The target was a bacterial transcriptional regulator of the TetR family. The site addressed was a largely helical surface with adjoining loops, and the binder was a nanobody (VHH) of 121 residues.

Target sequence: MTDKPYHHGNLRTELIEAGIDILNTEGLKGFSLRKVAAKCGVSHTAPYSHFRDIDALIMAMSEHVTNQFVESLSLFETGKANEEDAVLIIGKAYINFFKEHPPYFQFLFYHSGININLDKEDSQDYPPFAIFQKTAFDMFEKKGYKRESFPERLASLWSVVHGIVALLTNPNIKYSGDWQKVFQNIIK

Starting nanobody: QVQLQESGGGVVGPGGSLRLACAFSGRTEDILAVAWFRQTPGEERDFVAAIALLTGKISYGDFVEGRFTITRDNAKNTVNLQMNFLKPEDTADYYCAAVILEEYYGLKYYWGQGTQVTVSS

Computed backbone of the complex, before any changes:
């Protein structure tokens, strides 16, 4: 066993990432700050300098994923929002985010407690979905679709994107092709 | 209140280089990305480059073709655009923008006042 200093420059972020992995693997019942500390190779008390309790860590995990998701969607939409295929662009951004961060998919949709209401007429409370919905609704309006059809069309679009992400993030499913191209072929 | 100020514009010959800077302040914790756009009179603004402030991921417009590099100075709230191998068609007003997610509005762009780049033979 080698004694080495843990000067990684951001222990808080390491604890958050380890927390996501442990919560995904063991669920809430098996989740503890002690296990997170052990996974990071730090003392059992080290997490308490960053997080008051387990709920503070889970909140930080949710914020960490959410902020990166928002940023990823916003970067892809920046400079592309006025293009003919804005829906294609935002859907590709959605897929790319979880391709780069597979553990975030399970955490976000199965453990974080986000609430999405597709029947809601106004903007979604969860910011990544507010971006996704706004982009989709603006395109639906440009195409002249009836407003009463927007929720069903959004649900259809999300089903395609979400389904692709569910497949690509599942370690038991092998596909060597390009999921971005699969998405494009479906919605063309 | 988000404020952005561009600098570094000027006149240069074909094949020359310029370095633009965008200093931003106000609501800096809310900014998702800082972007450069350019505009010629009578045309819509054209996307040049963007950098995400949390992750550092970068996006370029197709016409850039590797000639421009966007960077962030982490010690200063400044984003730079290094422009190399400039062509006459790069002549435009260059604008810096901060991209912020606004409730009920989606992504909103907050613009600087622009800096002129002229590439002339």

No affinity experiment underlies this account; structures and outcomes alike are computed predictions. Residues are numbered sequentially along each chain, not by an antibody scheme.

In the starting model, the nanobody's CDR2 gathered around target Glu71, hydrogen bonding to it through the backbone of Leu53, Leu54 and Thr55 and the side chain of Thr55. Nearby, binder Lys57 paired with target Glu100. Leu32 of CDR1 lay against target Val70 and Ser74, framework Phe47 covered target Thr78 and Gly79, and CDR3 reached target Ser74, Glu77, Thr78, Pro127 and Ile131. Each candidate was built on and compared with the best design so far, called the reference.

The first candidate carried G106R, at a CDR3 glycine with no stable contact to the target. The mutation was predicted to be strongly unfavorable. The nanobody could no longer be placed reliably, so there were no contacts to explain why arginine fared badly in this background.

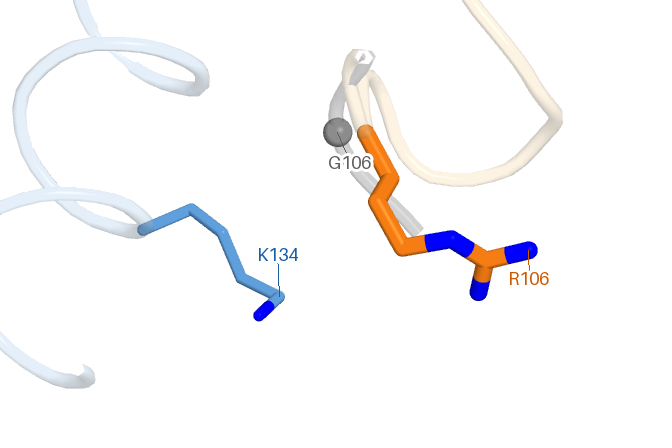
G106R beside target Lys134, with the old side chain in gray, the new one in orange and target residues in blue. Dashes in these pictures mark polar contacts in a single prediction; some don't hold up in repeat predictions, and the text doesn't count them.

K57T replaced the CDR2 lysine that formed the salt bridge to target Glu100. Predicted binding fell far below that of the reference. No trustworthy complex emerged, but threonine is short and uncharged, and loss of the ion pair was a plausible cause.

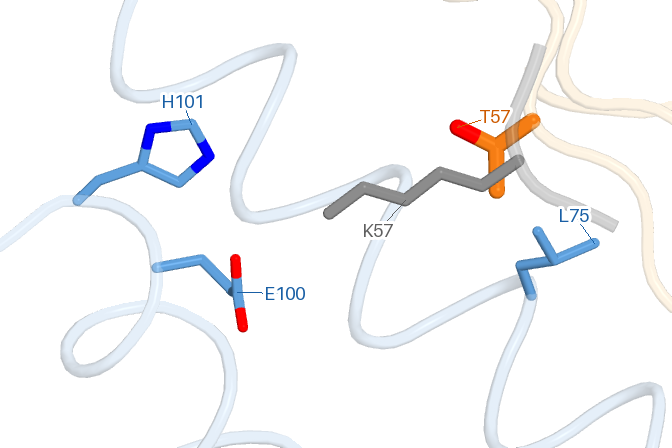
K57T with target Leu75, Glu100 and His101.

K57W/V99A/L107Y changed the same lysine along with two CDR3 residues: Val99, which grazed target Thr78, and Leu107, which rested on target Ser74 and Glu77. The expected effect on affinity was severely detrimental. The binding mode was again uncertain. Removing the lysine's charge may have contributed, although the three mutations could not be judged separately.

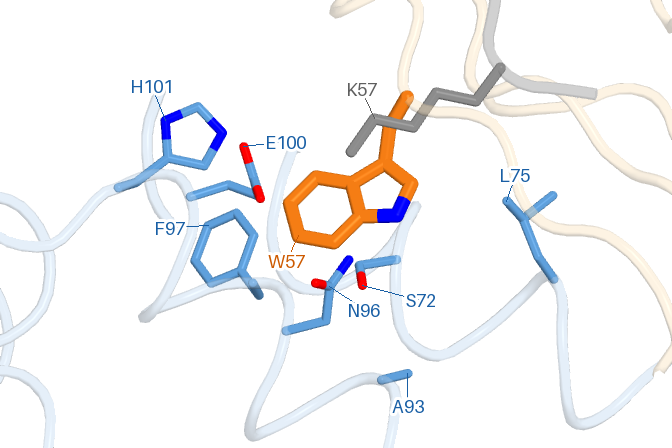
K57W amid target Ser72, Leu75, Phe97, Glu100 and their neighbors.

Y104D put an aspartate in place of a CDR3 tyrosine that only brushed target Ser123. Modelled binding after this mutation was better than that of the reference. Asp104 lay against target Lys134, and the neighboring binder Tyr105 gained contact with target Ile131. A small acidic residue probably suited the lysine's surroundings better than a little-used ring, though no salt bridge was seen. Y104D was carried forward.

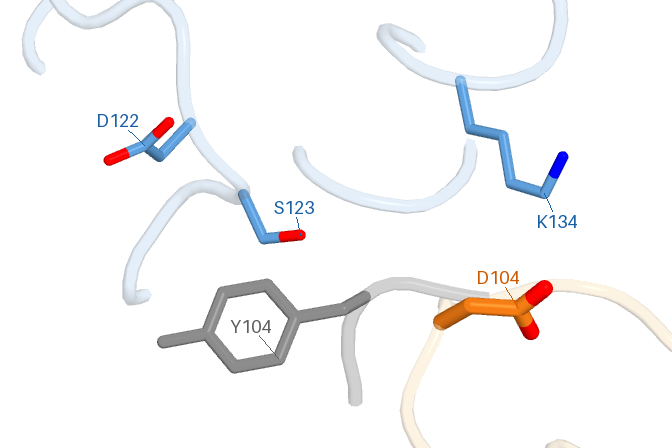
Y104D with target Asp122, Ser123 and Lys134.

A52Q/T55R/Y105A altered two loops. In CDR2, Ala52 touched target Glu71, while Thr55 hydrogen bonded to that glutamate and lay against target Gln68. In CDR3, Tyr105 covered target Ser123, Pro127, Ala130 and Ile131. The computed effect on binding was strongly negative. Gln52 found a hydrogen bond to the backbone of target Glu71 and Arg55 a salt bridge to target Glu100, but the nanobody shifted and gave up packing elsewhere, and Ala105 reached only target Ala130 and Lys134. The new polar contacts apparently did not repay the lost fit.

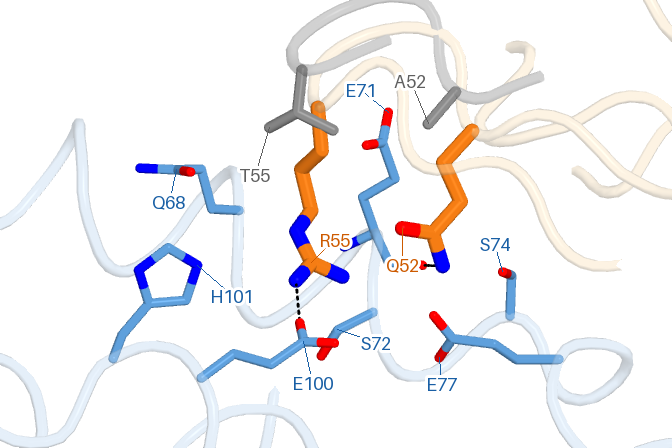
T55R and A52Q near target Gln68, Glu71, Ser74 and Glu100.

L107F enlarged the CDR3 leucine lying on target Ser74 and Glu77. The prediction was favorable. Phe107 kept those partners and extended to target Leu73 and Ile131. The ring probably helped by spanning hydrophobic side chains from two helical stretches of the target. This candidate, Y104D/L107F, became the reference.

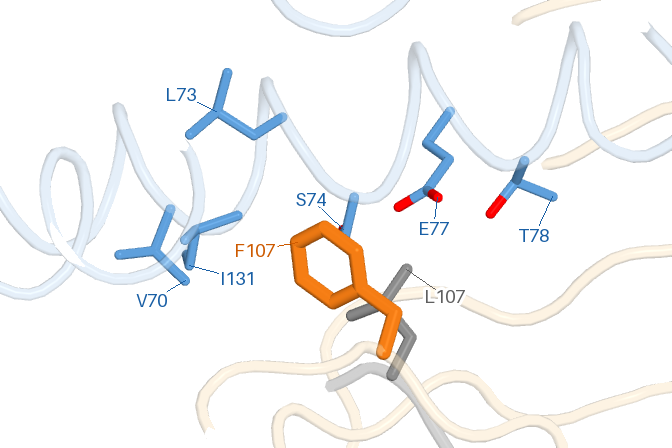
L107F with target Leu73, Ser74, Glu77 and Ile131 among the surrounding residues.

T55N exchanged the CDR2 threonine that packed against target Gln68 and Glu71 and hydrogen bonded to the latter. Predicted binding went down relative to the reference. Asn55 retained both the backbone and side-chain hydrogen bonds but lost the packing, and binder Leu54 came away from target Gln68. This suggested that hydrogen bonding alone was not enough here.

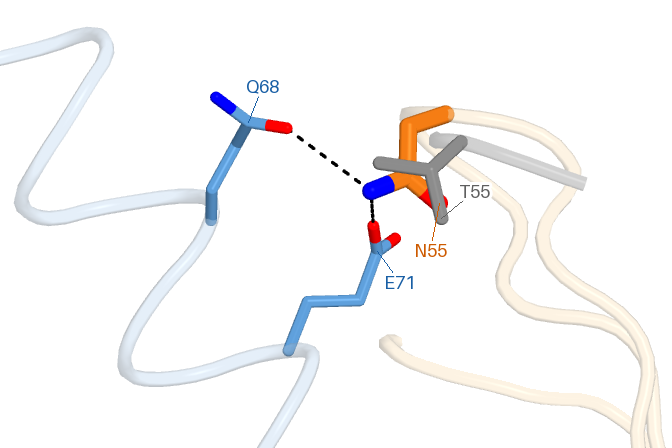
T55N with target Gln68 and Glu71.

T55I gave the same threonine's place beside target Gln68 and Glu71 to a branched side chain without a hydroxyl. The expected effect on affinity was detrimental. Ile55 kept the contact with Gln68 and the backbone bond to Glu71, but neither packed against the glutamate nor bonded to it by its side chain. Binder Leu54 again lost target Gln68. Taken with the asparagine result, this implied that threonine supplied both a compact shape and a well-placed donor.

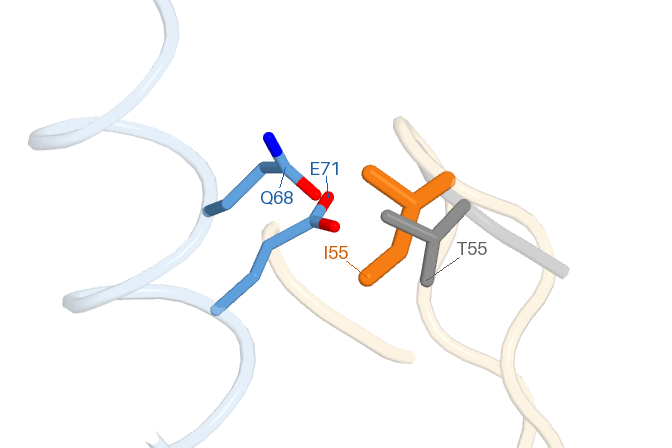
T55I with target Gln68 and Glu71.

L32F/L54R/Y105W made one change in each CDR. Leu32 had touched target Val70 and Ser74, Leu54 target Asn67, Gln68 and Glu71, and Tyr105 target Pro127, Ala130 and Ile131. Modelled binding was much worse than that of the reference. Trp105 kept the tyrosine's partners and added target Lys134, but Phe32 retained only Val70 and Arg54 only Glu71. Binder Leu53 also lost its backbone bond to target Glu71, and binder Ser59 left target Leu75. The losses pointed toward the CDR1 and CDR2 side, without singling out a mutation.

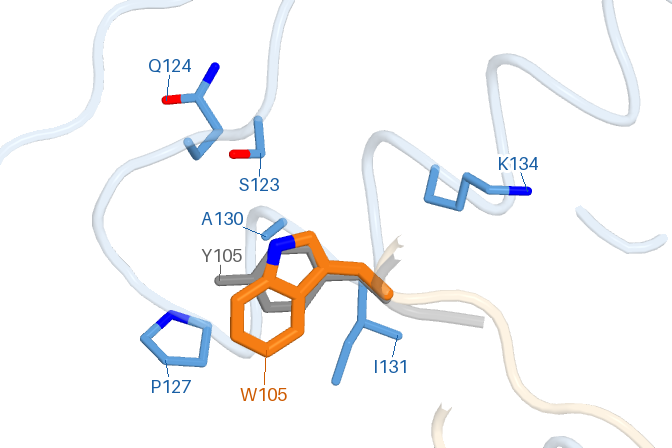
Y105W near target Pro127, Ala130, Ile131 and Lys134.

A52V/T55V/Y109L placed valines at two CDR2 positions in contact with target Glu71 and replaced CDR3 Tyr109, which touched and hydrogen bonded to target Thr78. The computed effect on binding was sharply negative. The nanobody moved, and although Val52 added contact with target Leu75, Val55 scarcely reached target Glu71 and Leu109 only skimmed target Glu77. The backbone bond from binder Leu53 disappeared as well. Extra bulk at position 52 and the removal of bonding hydroxyls may together have unseated the binder.

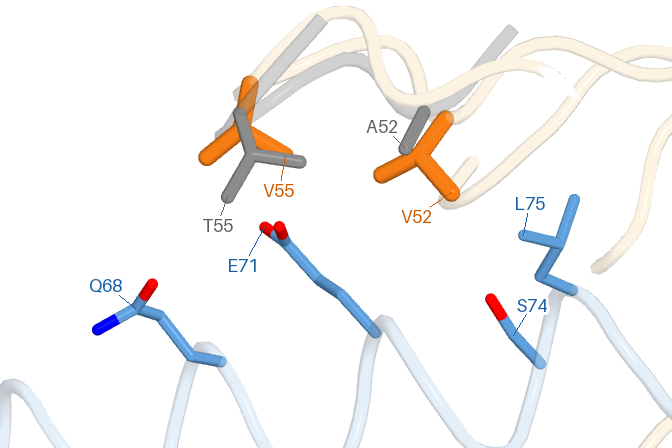
T55V and A52V with target Gln68, Glu71, Ser74 and Leu75.

F107P substituted proline for the CDR3 ring that lay across target Leu73, Ser74, Glu77 and Ile131. The change was predicted to be highly unfavorable, and it yielded no dependable placement of the nanobody. Proline lacks the reach of phenylalanine and constrains the backbone, and either property could have been responsible.

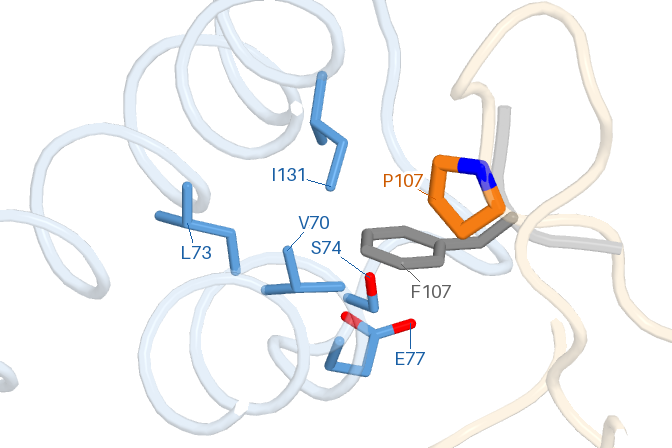
F107P with target Val70, Leu73, Ser74, Glu77 and Ile131.

K57R/V99Y/F107N changed that ring together with Lys57, which touched target Leu75 and paired with target Glu100, and Val99, in marginal contact with target Ser74 and Thr78. Predicted binding dropped steeply from the reference. In a displaced complex, Arg57 and Tyr99 both met target Phe76, Asn107 made only glancing contacts, and framework Phe47 left target Thr78 and Gly79. The salt bridge was absent despite arginine's charge, perhaps as a consequence of the overall movement.

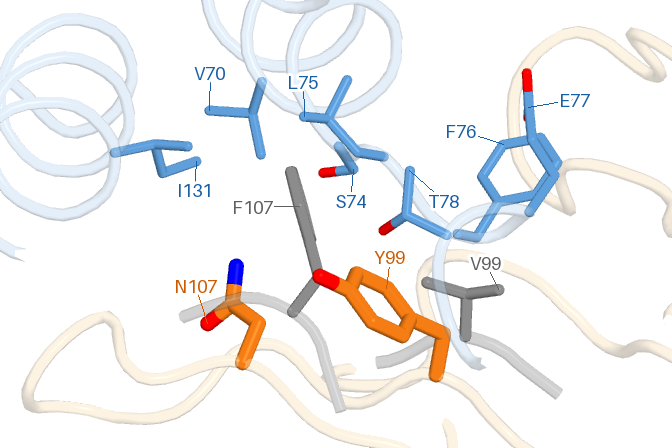
F107N and V99Y near target Ser74, Phe76, Thr78 and Ile131.

L53M altered a CDR2 residue whose contact was a backbone hydrogen bond to target Glu71. Essentially no effect on affinity was predicted. Met53 made the same bond, as might be expected of an interaction that did not use the side chain. The reference kept its leucine.

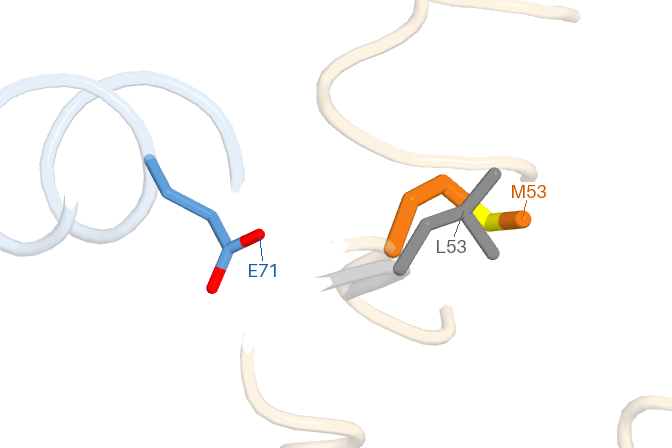
L53M with target Glu71.

F107N was then made alone, at the phenylalanine spanning target Leu73, Ser74, Glu77 and Ile131. Binding after this mutation was computed to be far worse than that of the reference. Asn107 hydrogen bonded to the backbone of target Ser74 but reproduced none of the ring's packing, and binder Leu32 traded target Val70 and Ser74 for Leu75. With leucine, phenylalanine, proline and asparagine compared, the position appeared to reward broad hydrophobic coverage.

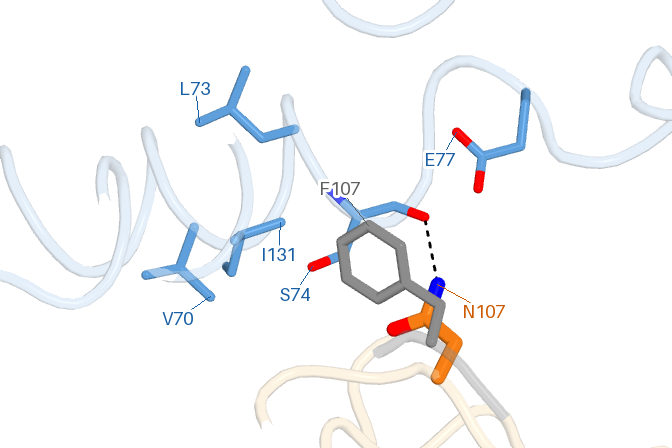
F107N with target Val70, Leu73, Ser74, Glu77 and Ile131.

A33V/A52G/G106R involved three small residues. Ala33 of CDR1 hardly reached target Ser74 and Leu75, Ala52 of CDR2 sat against target Glu71, and Gly106 of CDR3 now grazed target Lys134. The predicted effect on binding was positive, and all three mutations were carried forward. Val33 packed against target Ser74 and Leu75, while Gly52 kept only light contact. Arg106 formed a salt bridge with target Asp138 and lay along target Lys134, despite their like charges. Binder Asp104 lost its packing on that lysine, as did binder Leu54 on target Glu71.

Better filling at position 33 and the new ion pair were both plausible gains, but neither was isolated. Because G106R alone had fared very badly in the starting design, its value seemed to depend on the accompanying or earlier mutations.

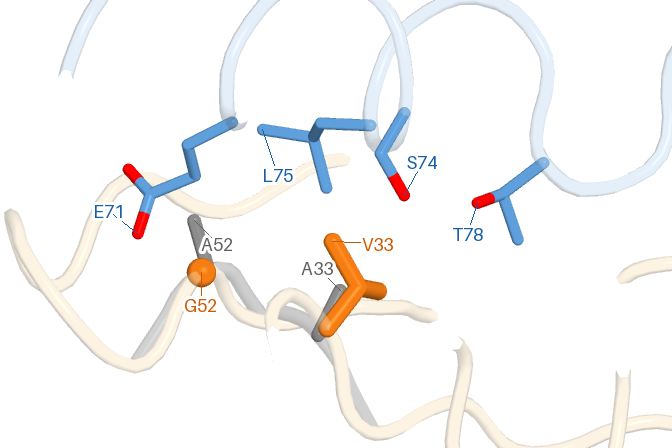
A33V and A52G with target Glu71, Ser74, Leu75 and Thr78.

V33M/D104G/Y105L replaced the valine on target Ser74 and Leu75, the aspartate now just brushing target Lys134, and the tyrosine over target Pro127, Ala130 and Ile131. The combination was predicted to be very unfavorable. Met33 touched target Glu71 and Leu75 but not Ser74, Gly104 remained marginal, and Leu105 held only target Ala130. Binder Leu32 and Ser59 lost target Ser74 and Leu75, respectively. The longer methionine may have disturbed the fit while leucine left part of the tyrosine's patch uncovered.

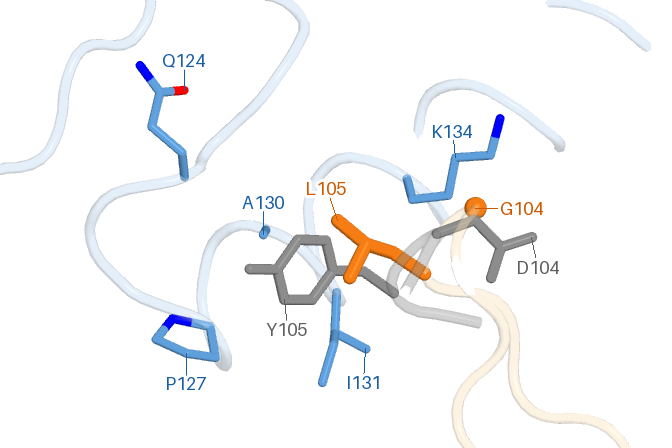
Y105L and D104G with target Gln124, Pro127, Ala130, Ile131 and Lys134.

The best design overall was A33V/A52G/Y104D/G106R/L107F. It was predicted to bind far better than the starting nanobody, and its interface was modelled with confidence.

Final nanobody: QVQLQESGGGVVGPGGSLRLACAFSGRTEDILVVAWFRQTPGEERDFVAAIGLLTGKISYGDFVEGRFTITRDNAKNTVNLQMNFLKPEDTADYYCAAVILEEDYRFKYYWGQGTQVTVSS

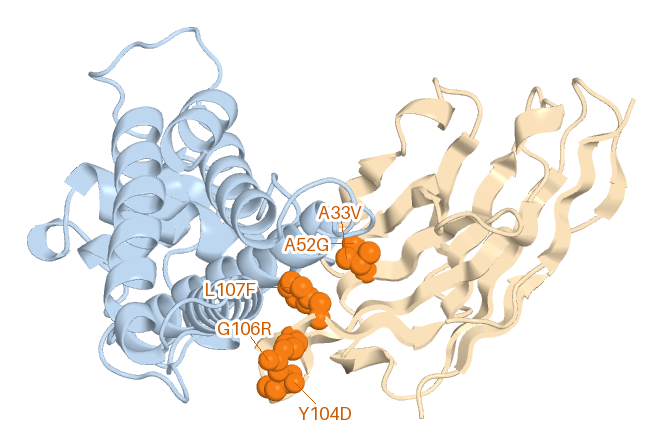
The whole final complex, with the target in pale blue, the binder in pale orange and the side chains that differ from the start as orange spheres.

Overall, the predictions favored a binder that kept CDR2 seated on target Glu71 through the backbone of positions 53 to 55. Threonine was preferred to asparagine or isoleucine at 55, whereas 53 accepted methionine as readily as leucine. Lysine at 57, paired with target Glu100, was also favored, since every candidate without it fared much worse. Around target Ser74 and Leu75, the preferred arrangement was compact and nonpolar, with Leu32 beside the jointly introduced Val33 and Gly52. Framework Phe37 and Phe47 covered the target loop at Thr78, and framework Glu44 bonded to target Asn82, though none of these was varied.

In CDR3, the predictions favored phenylalanine at 107 to bridge target Leu73 and Ile131, and aspartate over tyrosine at 104. An aromatic ring at 105 appeared to suit target Pro127, Ala130 and Ile131, on evidence from combined mutations only. Arginine at 106 could reach target Asp138, but was supported only in the final combination. The models argued against proline or a small polar residue at 107, against combinations that added bulk to CDR2, and against trading established packing for a new hydrogen bond.